The starting design is a 67-residue minibinder that lays two helices against its target, a DNA primase/polymerase bifunctional N-terminal domain-containing protein from Streptomyces.

Target sequence: MSHNPFTHWLARAATDPHATVHLWDMGCTAPLLTGRRWDVVQVDFALATAAVAELRAQGHHVGPYLMSGTERAMWWLLPLGAGRGFVTEEGVIVYPPGWALLSPPPGKYLRDRVWVLPEEEEGDGQGPRLTSPGSLRAALDAAGRALARKAAAPAR

Starting binder: MSRRERAKRWFLKIARIMKEYLDAYKEAGEEKLVEGTKLAFRDFVRVMKANLPDDPEVDRVIEEFFK

Predicted starting complex, target first:
């Protein structure tokens, strides 16, 4: 049984939170619905990794994101509604409300997926602070420029 | 293949990618991005720790990353 403090906070995005926690206890992934508690932006892994570095370098909060090696992507959780104004581009997909994000339990690597959650805990079910859409947009823009610069450089 | 071995393979793959970014930032003199990349990797290690096997290769890769 997981002792991760974010288990129930994540499960609240599911159609049936209790069934979701049960699936996680049985070693299965479970679908969490986008647009119920938070919005989701999927970012290609190379761009996403650079964006995390940019967020950290600028001293911005990095909220929860899901990582997958098989999908080569990260999925950021944004405040509910923030996806509507978020610009879609190559490598950046904004999920509409009602899509399913297949989720492992927090704290466990399952089916090539793992949550990266902030260390801080509030302890009362308020959950982690989410990533600011403005900060993420700026970080993605900076990361895109950095990757484009590397791709244009001669081989070394 | 066990779940821990699959997690190790993925961890090492991600670590190599992040190390390439780190080294490029060091070469370019981007000190804030060097620090940001180290912090991102520390978070990655933290969340993967319980999922990884006890393995000298994992330990070595982590140690080399922060040198």
């Amino acid at each position: 049984m997981s002792h991760n403090p974010f288990t129930h906070w994540l499960a609240r995005a599911a159609t049936d939170p209790h069934a979701t926690v049960h699936l996680w206890d049985m070693g299965c992934t479970a679908p969490l619905l986008t647009g119920r508690r938070w919005d989701v932006v999927q970012v290609d892994f190379a761009l996403a990794t650079a964006a995390v570095a940019e967020l950290r370098a600028q001293g911005h909060h990095v909220g929860p994101y899901l990582m997958s090696g098989t999908e080569r992507a990260m999925w950021w959780l944004l405040p509910l509604g923030a996806g509507r104004g978020f610009v879609t581009e190559e490598g950046v997909i904004v999920y509409p409300p009602g899509w399913a994000l297949l989720s492992p339990p927090p704290g466990k690597y399952l089916r090539d997926r793992v949550w990266v959650l902030p260390e801080e805990e509030e302890g009362d079910g308020q959950g982690p602070r989410l990533t600011s859409p403005g900060s993420l947009r700026a970080a993605l823009d900076a990361a895109g420029r950095a990757l484009a610069r590397k791709a244009a450089a001669p081989a070394r | 293949m066990s779940r821990r071995e699959r997690a190790k393979r993925w961890f090492l793959k991600i670590a190599r990618i992040m190390k390439e970014y780190l080294d490029a930032y060091k070469e370019a003199g981007e000190e804030k991005l060097v620090e940001g990349t180290k912090l991102a990797f520390r978070d990655f290690v933290r969340v993967m720790k319980a999922n990884l096997p006890d393995d000298p290769e994992v330990d070595r890769v982590i140690e080399e990353f922060f040198k």

On binder helix 1, W10 lies among target M67, S68, G69, Y109 and V114, while I14 and I17 meet target F45, and Y21 rests against target A46, T49 and L147. On binder helix 2, D43 and R46 form salt bridges with target R56 and E119 respectively, and N51 hydrogen-bonds to the backbone of target Y109.

All structures and binding effects here come from computation, not measurement. Each variant is compared with the parent sequence, meaning the best design up to that point.

## Variant 1: position 10

What happens when the binder takes W10→F?

Prediction: Binding is much stronger, and F10 enters the parent sequence. The phenylalanine stays against target S68, G69, Y109 and V114, giving up M67 and reaching D112. A single aromatic ring probably fits this patch more comfortably than tryptophan's fused pair.

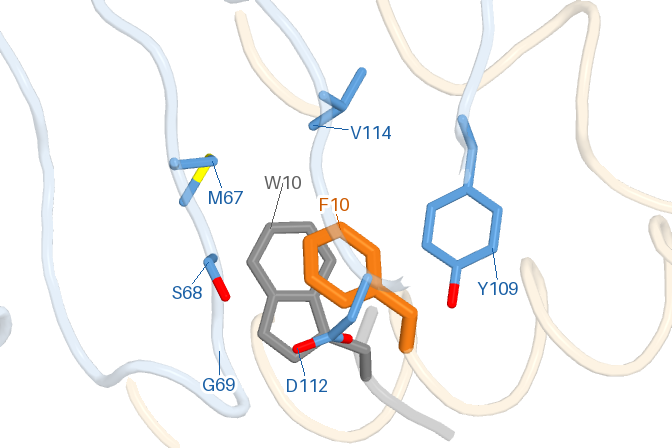
W10→F beside target M67, G69, Y109 and D112, with the old side chain gray, the new one orange and target residues blue. These views use one predicted model apiece and draw its polar contacts as dashes; the text goes by what most predictions agree on, which may be fewer bonds.

## Variant 2: position 14

How does I14→A, one turn along helix 1, affect the binder?

Prediction: Binding is stronger, so A14 is carried forward. Alanine still meets target F45 but no longer reaches M67, while binder Y21 gains contact with target A50 and L147. The smaller side chain may let the helix settle better against the target.

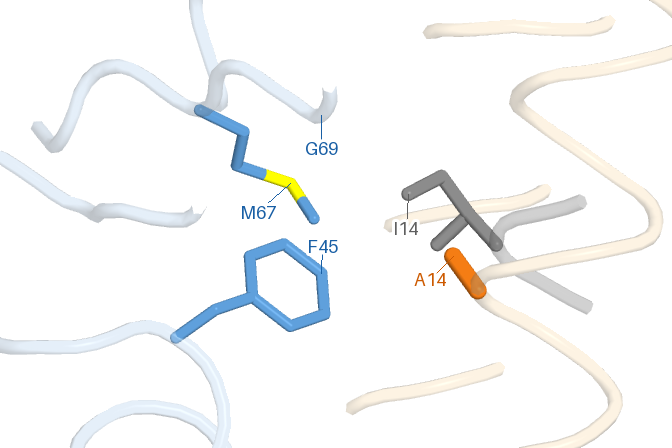
I14→A with target F45, M67 and G69.

## Variant 3: position 10

What does the binder mutation F10→I do?

Prediction: Binding is much weaker, and F10 stays. The ring lies against target M67, G69 and Y109, whereas isoleucine meets T70 instead. Binder Y21 and N51 also lose their hydrogen bonds to the backbones of target A46 and G107, which suggests that the branched side chain alters how the whole binder sits.

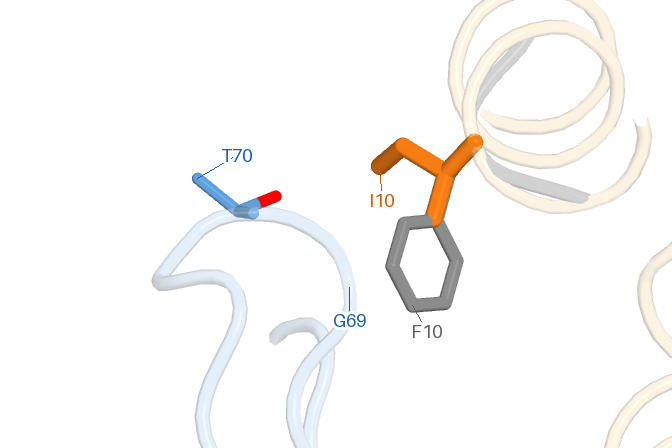
F10→I near target G69 and T70, with the old binder superimposed on the new pose.

## Variant 4: position 13

How does the binder fare with K13→W in helix 1?

Prediction: This variant binds more strongly, and W13 joins F10 and A14 in the parent sequence. Lysine has no consistent partner, but tryptophan reaches target F45, G69 and R72. Its broad ring plausibly covers otherwise unused surface, and the mutation also removes a positive charge that lies near target R72 in the starting design.

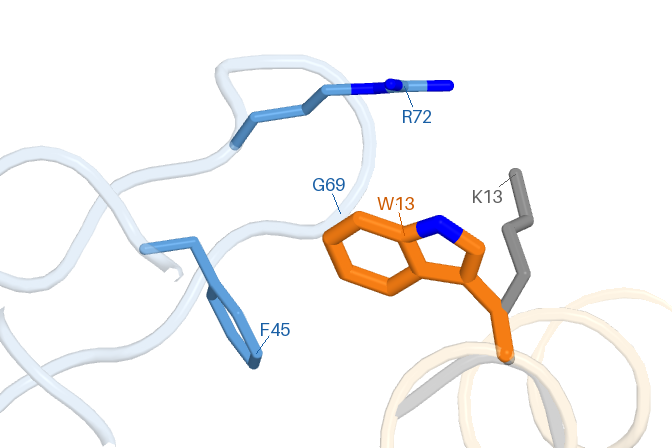
K13→W with target F45, G69 and R72.

## Variant 5: position 21

What follows from Y21→F, which removes a hydroxyl from binder helix 1?

Prediction: Binding is about the same, and Y21 is retained. The hydrogen bond to the backbone of target A46 disappears, yet the ring still lies among target A46, T49, A50, L147 and K150. The ring therefore seems to matter more than the hydroxyl.

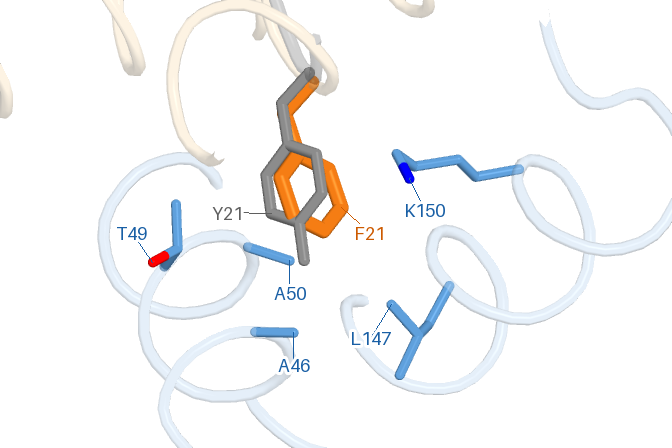
Y21→F among target A46, T49, A50, L147 and K150.

## Variant 6: position 43

What is the effect of neutralizing a charge on binder helix 2 with D43→N?

Prediction: Binding hardly changes, so D43 remains. The salt bridge to target R56 is lost, and asparagine only grazes target R56, V116, L117 and E119. Binder A40 also parts from target V52. The bridge may contribute little overall, as is common when water competes for both charges.

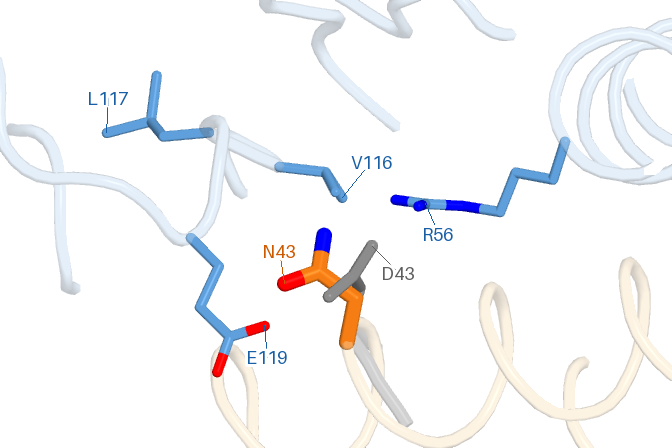
D43→N with target R56, V116, L117 and E119.

## Variant 7: position 44

Does F44→V, in binder helix 2, make a difference?

Prediction: Binding is essentially unchanged, and the parent sequence keeps F44. Both side chains touch target M67, while other contacts come and go, with binder M18 reaching target T49 and binder W13 leaving target G69. A smaller hydrophobic residue appears to suffice here.

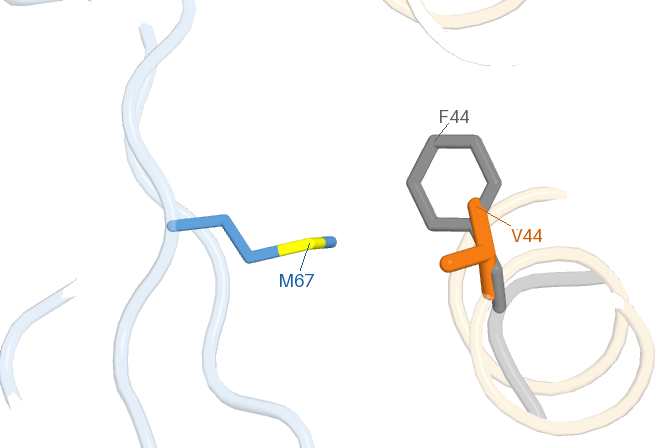
F44→V beside target M67.

## Variant 8: position 51

How does N51→H, farther along binder helix 2, compare?

Prediction: Binding stays level, and the mutation is not adopted. Histidine remains against target K108 and Y109 but lacks asparagine's hydrogen bonds to the backbones of G107 and Y109. A new hydrogen bond from binder R3 to the backbone of target Y109 may offset some of that loss.

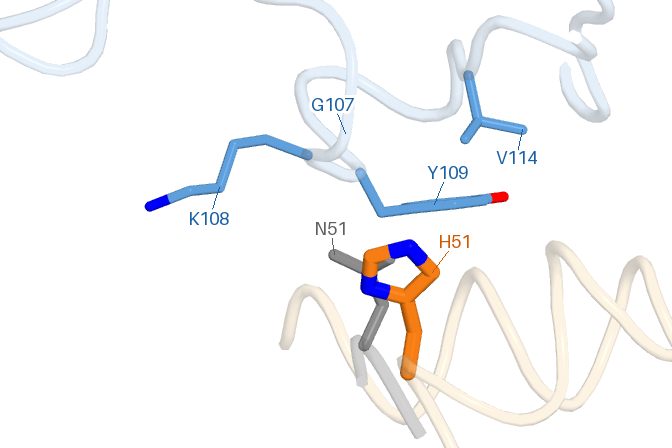
N51→H with target G107, K108, Y109 and V114.

## Variant 9: position 10

What does F10→I do now that the binder carries W13?

Prediction: Binding is again much weaker, and F10 is kept. Isoleucine holds on to target G69 and Y109 but loses the ring's contacts with F45 and M67. With the same outcome in both backgrounds, the site seems to need the reach and flat shape of phenylalanine as well as its hydrophobicity.

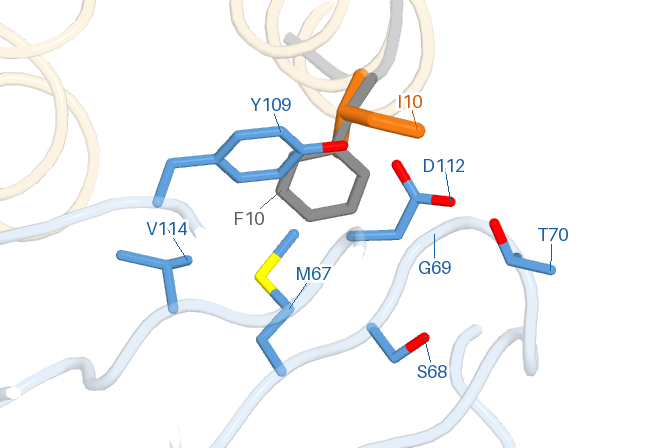
F10→I among target M67, G69, T70, Y109 and V114.

## Variant 10: position 32

What comes of shortening a side chain on binder helix 2 with K32→S?

Prediction: There is no appreciable change in binding, and K32 stays. Serine touches target A57 just as lysine does, so neither the long chain nor its charge appears necessary.

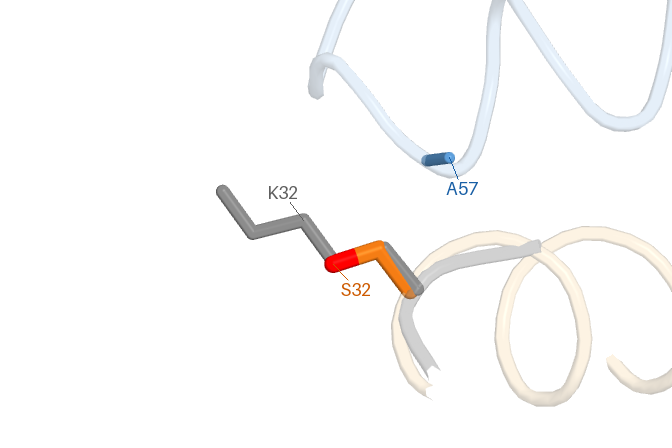
K32→S beside target A57.

## Variant 11: position 3

How does R3→Y, near the start of binder helix 1, turn out?

Prediction: The variant binds about as strongly as the parent sequence and is set aside. Tyrosine keeps the contact with target Y109 and removes a positive charge close to target K108. Any repulsion between those charges is probably mild.

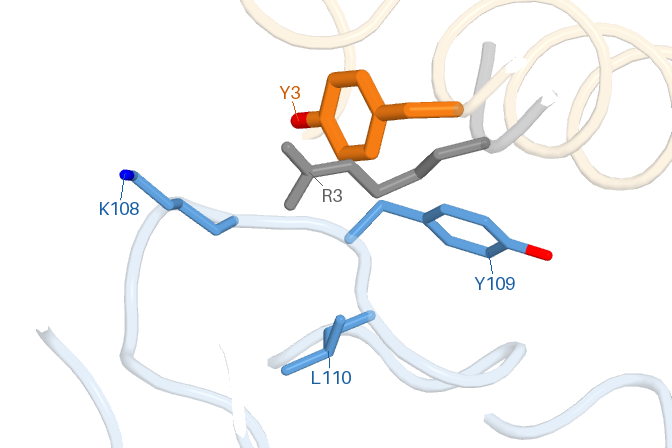
R3→Y with target K108, Y109 and L110.

## Variant 12: position 39

What happens when L39→E puts an acid on binder helix 2?

Prediction: Binding is much the same, leaving L39 in place. Leucine and glutamate both lean against target R56. Although glutamate carries the opposite charge, no salt bridge appears in the model, which may be why it brings no advantage.

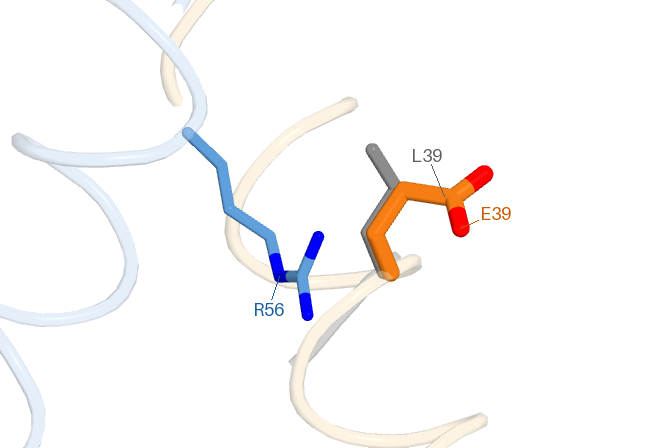
L39→E beside target R56.

## Variant 13: position 3

What does reversing a binder charge with R3→E do?

Prediction: Binding holds steady, and R3 is retained. The like-charge pairing with target K108 is gone, but so is the firm contact with Y109, since glutamate merely brushes target Y109, L110 and R111. Together with the tyrosine variant, this suggests that position 3 contributes little.

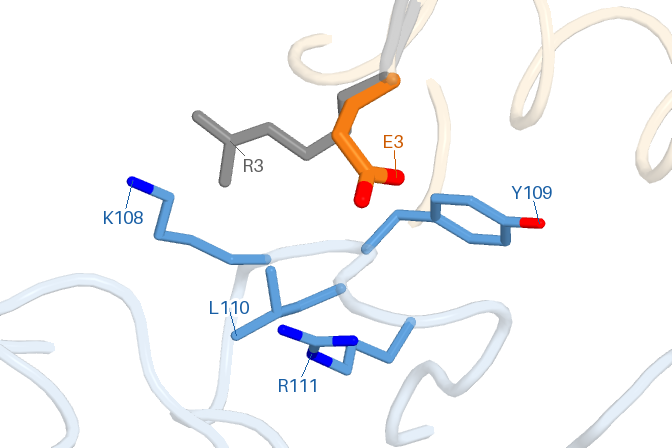
R3→E near target K108, Y109, L110 and R111.

## Variant 14: position 51

How does the binder respond to N51→Y?

Prediction: Binding is comparable, so N51 stays. The bulkier residue preserves the hydrogen bonds to the backbones of target G107 and Y109 and still rests against K108 and Y109. Elsewhere, binder V47 gains target M67 and V114 while binder F10 loses target Y109, shifts that may cancel out.

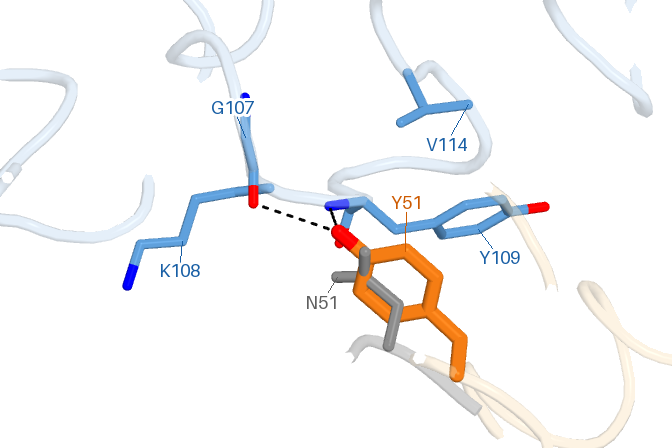
N51→Y with target G107, K108, Y109 and V114.

## Variant 15: position 20

What is the result of E20→D in binder helix 1?

Prediction: Binding is effectively unaltered, and E20 remains. Either acid makes only glancing contact with target K150, so side-chain length probably matters little here. Binder I17 picks up target T49 without evident benefit.

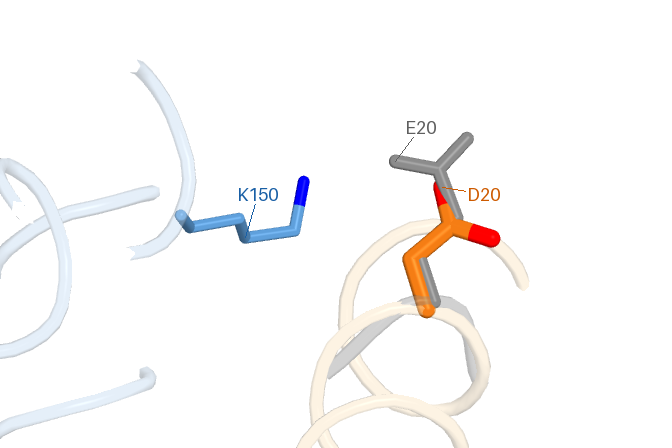
E20→D near target K150.

## Variant 16: position 51

What if the binder takes a nonpolar side chain through N51→V?

Prediction: Binding is again similar, and the parent sequence stands. Valine touches target Y109 but gives up K108 and the backbone hydrogen bonds to G107 and Y109. Since histidine also does without them, those bonds appear dispensable.

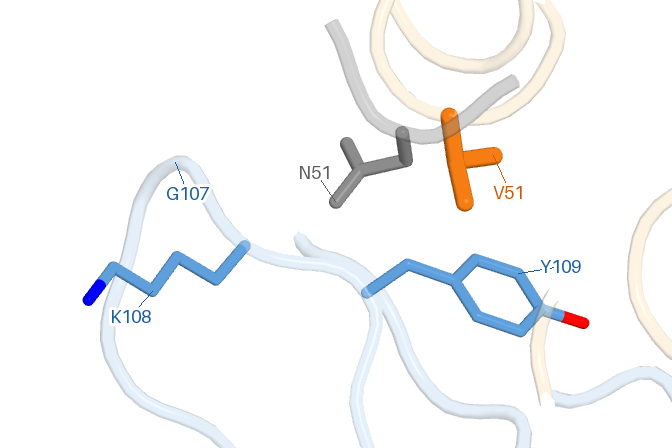
N51→V with target G107, K108 and Y109.

## Variant 17: position 7

How does adding bulk to binder helix 1 with A7→I play out?

Prediction: Binding is neither clearly stronger nor weaker, and A7 is kept. Both residues meet target Y109. Among other shifts, binder R6 gains a salt bridge with target D112, while binder W13 and I17 lose target G69 and F45 respectively. The gains and losses may roughly balance.

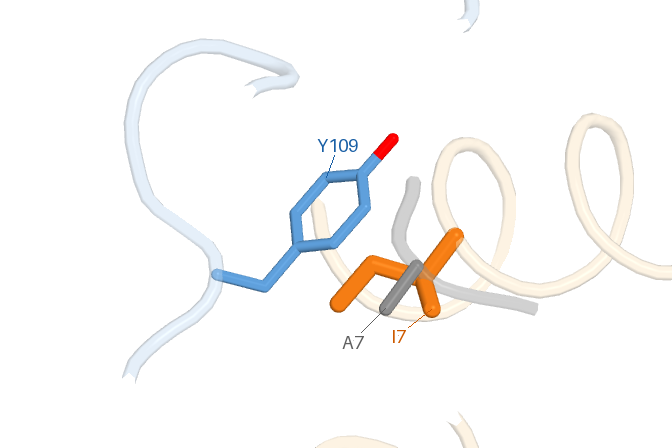
A7→I beside target Y109.

## The best design

The best design overall is variant 4, which combines W10→F, I14→A and K13→W. Its predicted binding is much stronger than that of the starting design, and its interface is modelled with confidence.

Final binder: MSRRERAKRFFLWAARIMKEYLDAYKEAGEEKLVEGTKLAFRDFVRVMKANLPDDPEVDRVIEEFFK

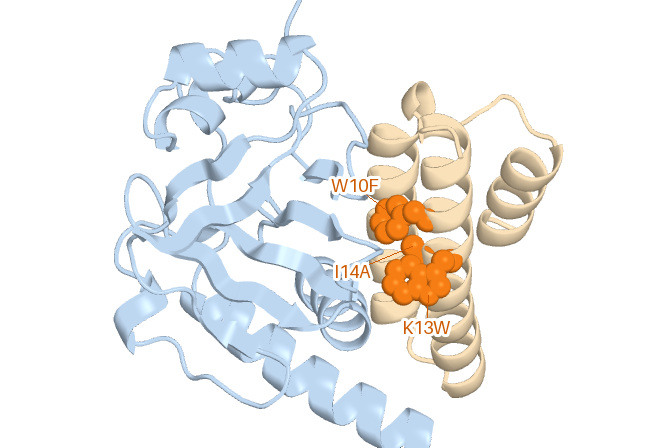
The final complex, with the target pale blue, the binder pale orange and the side chains that differ from the start as orange spheres.

## What does this target want from a binder?

The predictions favor a close fit between binder helix 1 and the target surface around F45, M67, G69 and Y109. At binder position 10 they prefer phenylalanine by a wide margin over both bulkier tryptophan and branched isoleucine. They favor a broad tryptophan ring over lysine at position 13, beside target R72, and a small alanine over isoleucine at position 14, against target F45.

Around this core, the modelled interface includes an aromatic ring at binder position 21, where tyrosine and phenylalanine serve alike, and a hydrophobic residue at position 44. Binder positions 3, 7, 20, 32, 39, 43 and 51 tolerate the single mutations tried, even some that remove a salt bridge or hydrogen bonds. Other contacting binder residues, including I17, L33, R46, V47 and M48, are not varied, so their importance is untested.

For stronger predicted binding, avoid isoleucine or tryptophan at binder position 10, lysine at 13 and isoleucine's bulk at 14, and attend to the shape of these side chains before adjusting charges at the edge of the interface.